Minibinder designs against a polymerase nucleotidyl transferase domain-containing protein

The target is a polymerase nucleotidyl transferase domain-containing protein from Flavobacteriales.

Target sequence: MTKPEYDPLLPAGFHDIELDNLDNLFVDNFANNTRRSHLVNQLRIFLTELSKVNAKFEIWLDGSFLTLKDEPDDIDLLIVYDKNQMNALSADEKRIINSLFYRATTKIRYDLDILLCPNDDVNNRSYWRGWFGFTRNEVPKGIARFEYGVN

Starting binder sequence: SRLFFGVDTPEEELEQLKAVADGIISDVENASLFKDDEQRIDFIKKLIVHFKKEKAKANPDEAKVYQELIEQLEAILAELQ

Modelled complex:
């Protein structure tokens, strides 16, 4: 049995968003929004931990979270990072990243399904835009995007 | 799941796995990262299940790292319960 397909929340293309608008964009207009509120709260906690690392990231949100589905299971994230900034981190900062970027533990702890992409990998960025920019039935879908971090 | 930093050799992958294990232990030993001990215990239990599955699929060198991680997680869990 195939999963139900839901309409996109945002029109096709990138949508640069502000983190203060997460609730307005992804929670408040859903009548049954308890799951979405939980996911946004977990995303904010994850981002707070990520902010302890002296690096900048470009983050893309996708998956059923970016559709009209009331109760998505998780948020899909692509985290675009700079290899030089990662290599320059202190030992303590690398310890934080090694935990946060281990896909299985971040899925378990935060309900976030993360993917990683170096910022200089143009082909891989184009590949993920293709995956994130369409529903499973190849309907164009918007991608929410923001920059995060200190550097 | 692939570890980040783009490692290319089995030796580099093994060292990254050890670094991941160290990060996980550091996190679970830091009570301030959790709302309460119940949340911390639940997380540790799920990690043990996950790493037992990974150990069953792993080569001998990786299995040793997973086993040591599992033992450390079990010891922390015993102290919390």

Every structure and outcome here is a computed prediction, and none rests on a measurement.

Design 1. Q: What does R2→N, in the binder's N-terminal loop, do to the starting design? A: Predicted binding is reduced, and the change is dropped. R2 has no steady partner on the target, whereas N2 lies against target Y102 and hydrogen bonds to it. Binder F5 also gains contact with target K94 and a backbone hydrogen bond to N98, and binder A19 meets target R95. These gains do not explain the poorer result.

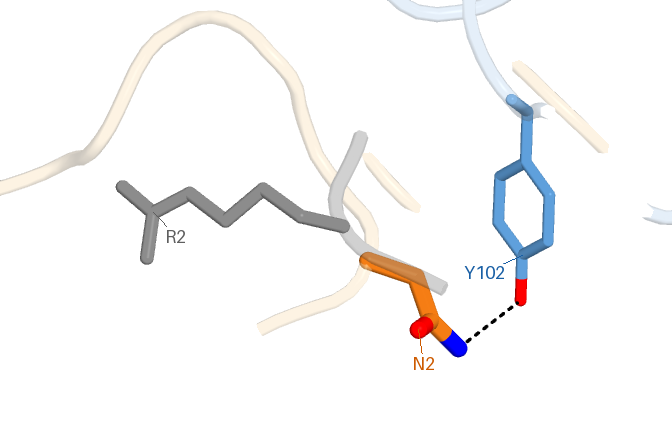
R2→N near target Y102, with the old binder laid onto the new pose, the old side chain gray, the new one orange and the target residue blue. These views use one predicted model apiece and draw its polar contacts as dashes; a bond that most other predictions lack is treated as absent in the text.

Design 2. Q: How does V20→I, in the binder's first helix, compare with the starting design? A: It ranks about the same, so V20 stays. Valine rests against target Y102, and isoleucine, one carbon larger, keeps that contact while also reaching target N98. Either branched hydrophobic side chain seems to suit the tyrosine ring, with no evident benefit from the extra reach.

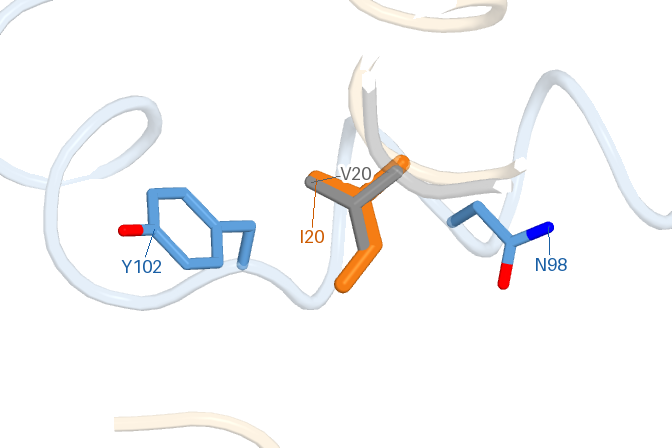
V20→I with target N98 and Y102.

Design 3. Q: What follows from A19→Q, also in the first helix? A: Predicted binding is essentially unchanged, and A19 is kept. Alanine only grazes target N98, while the longer glutamine forms a hydrogen bond with it. Elsewhere, binder F4 loses contact with target F101. The gain and loss may cancel, or the new bond may be worth little more than the bonds to water it replaces.

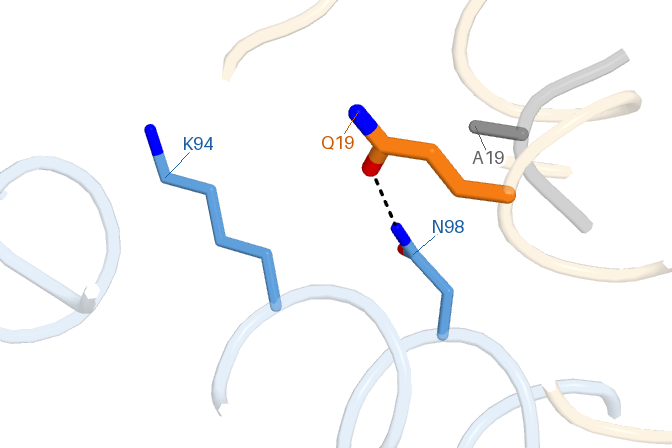
A19→Q with target K94 and N98.

Design 4. Q: How does the binder fare with K46→V in its second helix? A: It is a poorer predicted binder, so K46 remains. Both lysine and valine lie against target I108, while binder F4 trades contact with target L116 for N98. One possible cause is that valine branches at its beta carbon, close to the backbone, and generally suits a helix less well than lysine does.

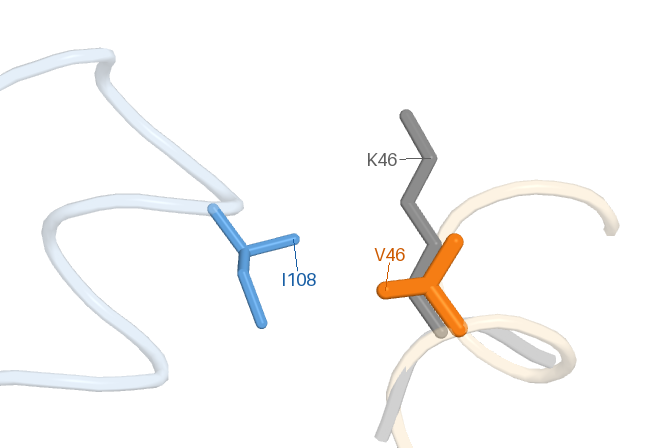
K46→V beside target I108.

Design 5. Q: What is the effect of H50→S in the second helix? A: The design ranks level with the starting one and is not carried forward. H50 hydrogen bonds to target Y102 and sits against A104, but serine has no lasting contact. The pose shifts: binder F4 moves from target F101 and L116 to N98 and Y102, binder F5 gains a backbone hydrogen bond to N98, and binder D27 loses its hydrogen bond to target S99. The new loop contacts may make up for what is lost.

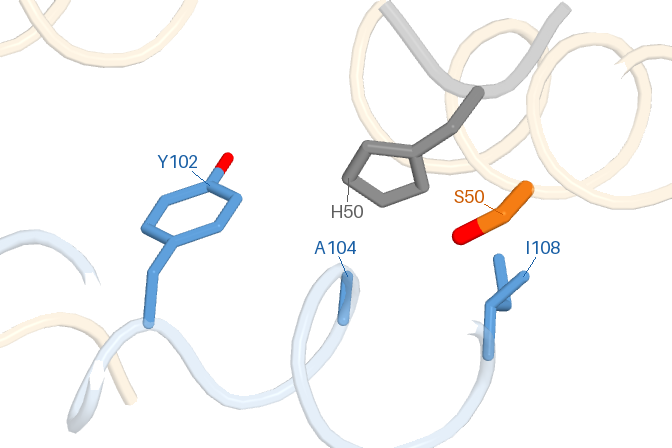
H50→S with target Y102, A104 and I108.

Design 6. Q: Where does I24→T, in the first helix, place the design? A: It ranks lower, and I24 stays. Isoleucine presses against target T105, whereas the smaller, more polar threonine only brushes S99 and T105. Binder F4 also comes away from target F101 and L116. The likely lesson is that position 24 needs enough hydrophobic bulk to reach the target's helix.

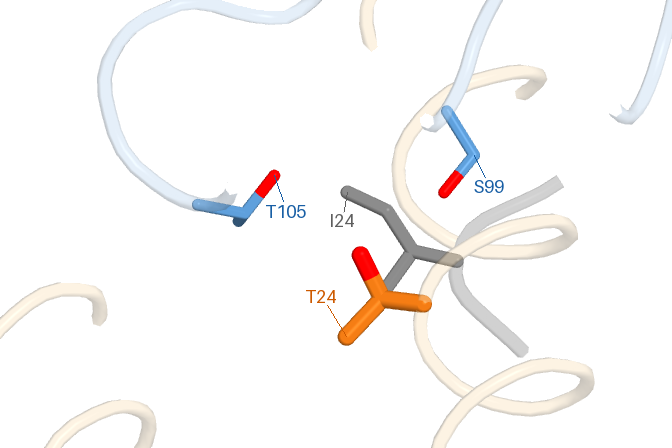
I24→T with target S99 and T105.

Design 7. Q: What happens with L33→V, in the loop between the first and second helices? A: Predicted binding is about the same, and L33 is retained. Both residues make a backbone hydrogen bond to target R109, and valine adds contact with target E49. A bond made through the backbone does not require a particular side chain, which may be why the change is tolerated.

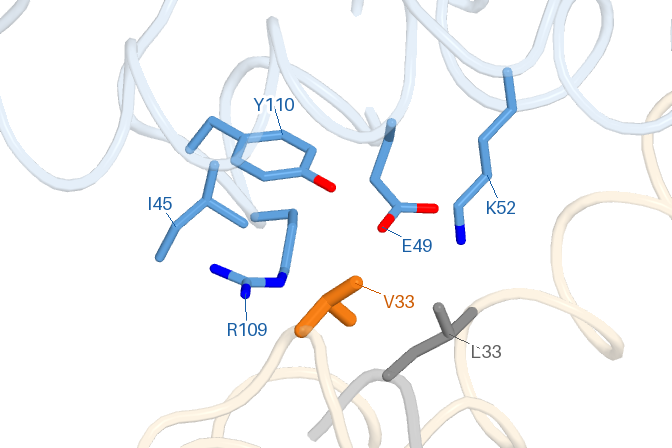
L33→V with target I45, E49, K52, R109 and Y110.

Design 8. Q: How does F4→L, in the N-terminal loop, affect the design? A: Its rank hardly moves, so the change is not adopted. F4 lies against a hydrophobic patch formed by target M86, I97, F101 and L116, while leucine merely skims N98. The contacts do not explain why leaving the patch costs so little, though the result suggests that phenylalanine contributes less than it appears to.

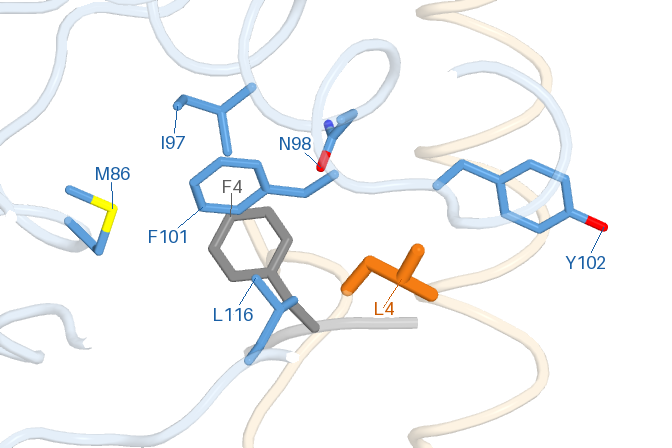
F4→L with target M86, I97, N98, F101, Y102 and L116.

Design 9. Q: What does F51→Y in the second helix do? A: Predicted binding is weaker, and F51 stays. Tyrosine keeps the ring contact with target Y102 and adds a hydrogen bond to T105. The pose shifts, with the same gains and losses at binder F4, F5 and D27 as in design 5. That design holds its rank, so those differences alone are an unlikely cause. Accommodating the added hydroxyl may cost more than its hydrogen bond returns.

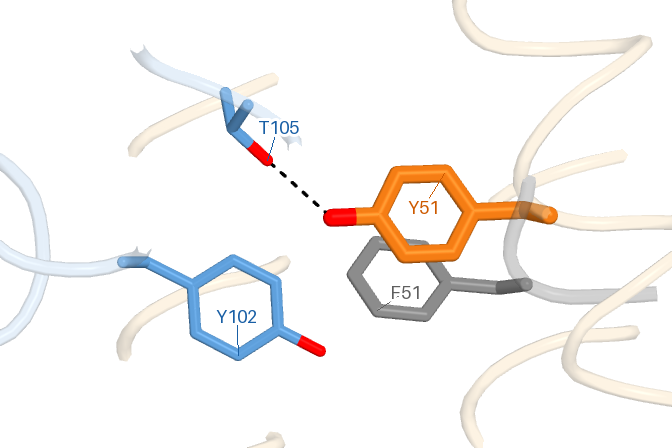
F51→Y with target Y102 and T105.

Design 10. Q: How does H50→P, in the second helix, compare with the starting design? A: It gives a poorer predicted binder and is set aside. Proline touches target A104 and I108 but lacks the histidine's hydrogen bond to Y102. The pose shifts, and binder F4, F5 and D27 alter their contacts as in design 5. Since serine loses the same bond without penalty, the probable cause is proline itself, which has no backbone amide hydrogen and tends to distort a helix.

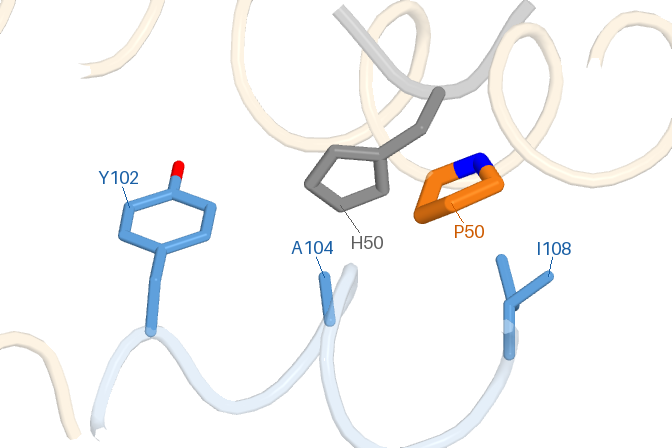
H50→P with target Y102, A104 and I108.

Design 11. Q: What comes of S1→E at the binder's N-terminus? A: Predicted binding is effectively unchanged, and the starting sequence is still the best design so far. Serine has only a glancing contact with target R103, and glutamate finds no steady partner. An acidic side chain could in principle pair with that arginine, but a chain end may be too mobile to hold it there.

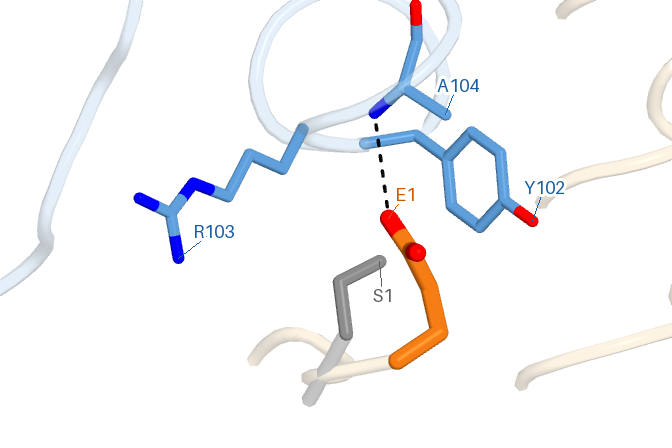
S1→E with target Y102, R103 and A104.

Design 12. Q: How does the binder fare with F4→P in its N-terminal loop? A: Predicted binding is improved, and this becomes the best design so far. Proline keeps the phenylalanine's contacts with target M86, I97 and F101, and touches Y81 in place of L116. Binder L3 now settles against target N98 and F101, and binder F5 against K94. Proline's ring restricts the backbone and may hold the loop in a shape that fits this largely hydrophobic patch, which the more flexible leucine would not do.

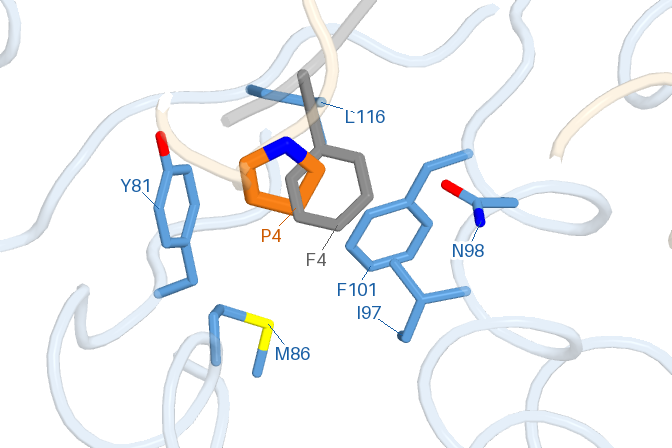
F4→P with target Y81, M86, I97, N98, F101 and L116.

Design 13. Q: With P4 in place, what is the effect of F43→Y in the second helix? A: The design ranks alongside the best design so far, and F43 is kept. Either ring rests against target I108 and R109. The shared aromatic surface probably does the work, with the hydroxyl tolerated but adding little.

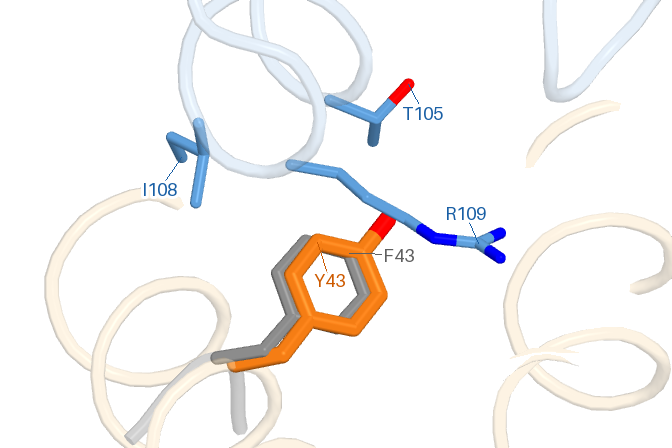
F43→Y with target T105, I108 and R109.

Design 14. Q: What does F43→L do at the same position? A: It reduces predicted binding and is dropped. Leucine still meets target I108 and R109, and binder V20 gains contact with target N98, so no lost partner accounts for the result. Given that tyrosine is tolerated, a broad, flat ring probably covers the isoleucine and the long arginine side chain better than leucine can.

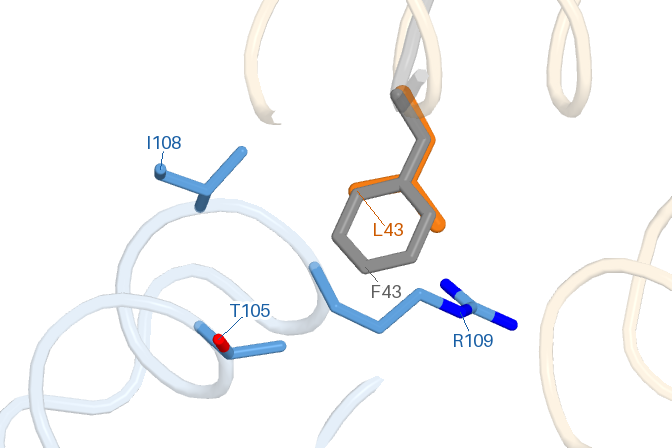
F43→L with target T105, I108 and R109.

Design 15. Q: How does K46→I, in the second helix, compare with the best design so far? A: It ranks lower, so K46 stays. Isoleucine contacts target I108 just as lysine does, which leaves the contacts uninformative. Like valine in design 4, however, it is beta-branched and uncharged. Both results suggest that lysine's helix preference, flexibility or charge matters more here than added hydrophobicity.

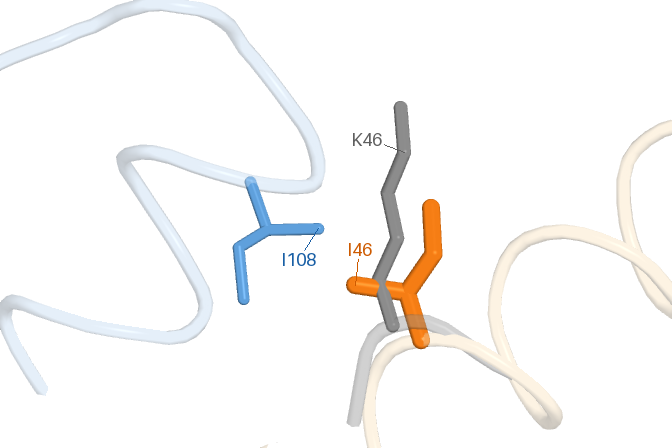
K46→I beside target I108.

Design 16. Q: What follows from E54→Y, farther along the second helix? A: Predicted binding is much weaker, and E54 is retained. Glutamate only just reaches target Y102, and tyrosine makes no consistent contact with the target. So small a difference at the interface does not explain so large a drop. Glutamate may instead support the binder's own helix or charge balance.

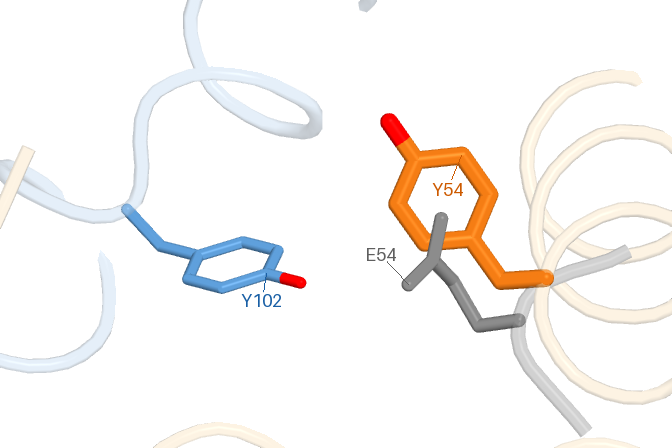
E54→Y near target Y102.

Design 17. Q: What happens with D27→S in the first helix? A: The result is a better predicted binder, and S27 joins P4 in the best design so far. Aspartate and serine both hydrogen bond to target S99, so the contacts give no reason for the gain. A plausible inference is that this site prefers an uncharged side chain, since partly burying a carboxylate means stripping away tightly held water.

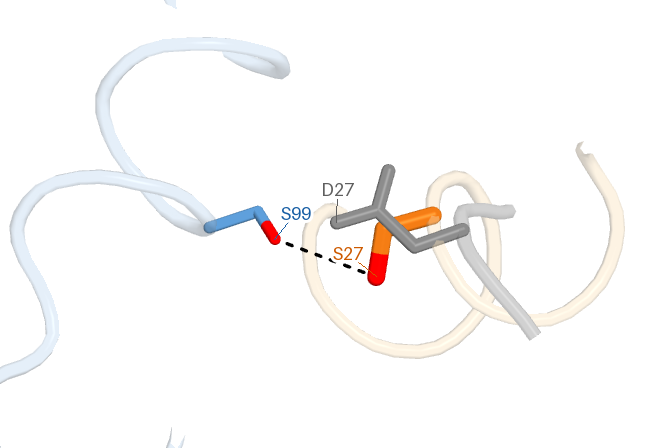
D27→S beside target S99.

Design 18. Q: Where does S27→F, at the same position, place the design? A: It ranks higher, and F27 is kept. Phenylalanine gives up the hydrogen bond and instead lies against target S99, T105, R109 and Y110. Binder H50 gains packing against target Y102, while binder I24, L47 and F51 lose contact with T105. The ring seems to fill a space that serine and aspartate leave open, taking over near T105 while keeping the position uncharged.

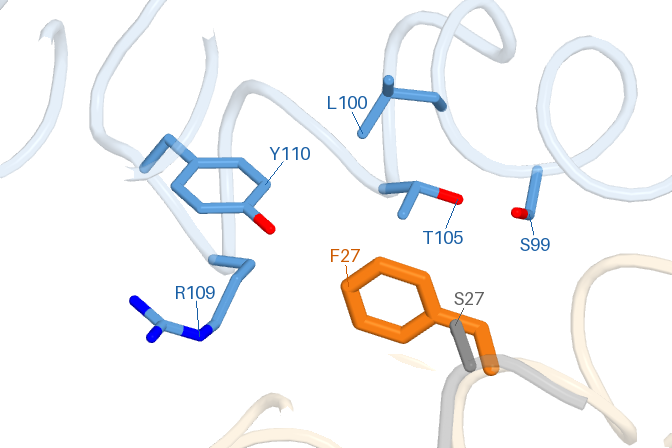
S27→F with target S99, L100, T105, R109 and Y110.

Design 18 is the best overall. It differs from the start by F4→P and D27→F, the latter by way of serine, and its predicted binding is far stronger, with a confidently modelled interface.

Final binder sequence: SRLPFGVDTPEEELEQLKAVADGIISFVENASLFKDDEQRIDFIKKLIVHFKKEKAKANPDEAKVYQELIEQLEAILAELQ

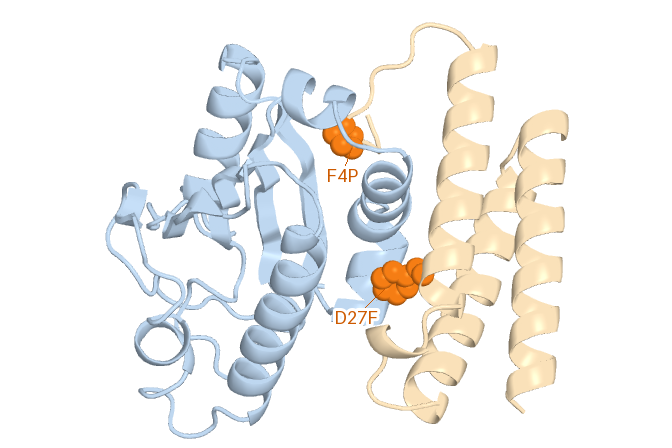
The whole final complex, with the target pale blue, the binder pale orange and the changed side chains, P4 and F27, as orange spheres.

The predictions favor a binder that meets this target with its N-terminal loop and its first two helices. In the loop, they prefer proline at position 4 to phenylalanine or leucine. It sits against target Y81, M86, I97 and F101, with binder L3 and F5 extending the contact on either side. In the first helix, they favor an uncharged residue at 27, best of all a phenylalanine reaching target S99, T105, R109 and Y110. Valine or isoleucine serves at 20, against target Y102, and isoleucine is preferred at 24, where it finally rests on target S99 and Y102. Binder D22 also forms a salt bridge with target R95 in the final model, though no design tests it.

In the second helix, the predictions favor an aromatic ring at 43 against target I108 and R109, lysine at 46 beside I108, phenylalanine at 51 against Y102, and the original glutamate at 54. Binder positions 1, 19 and 33 tolerate the changes tried, with 33 holding target R109 through a backbone hydrogen bond, and position 50 accepts histidine or serine.

The predictions disfavor asparagine at binder position 2, threonine at 24, leucine at 43, valine or isoleucine at 46, proline at 50, tyrosine at 51 and especially tyrosine at 54. An added hydrogen bond is no guarantee of progress on this surface, where predicted binding appears to gain more from well-fitted nonpolar rings carried on undisturbed helices.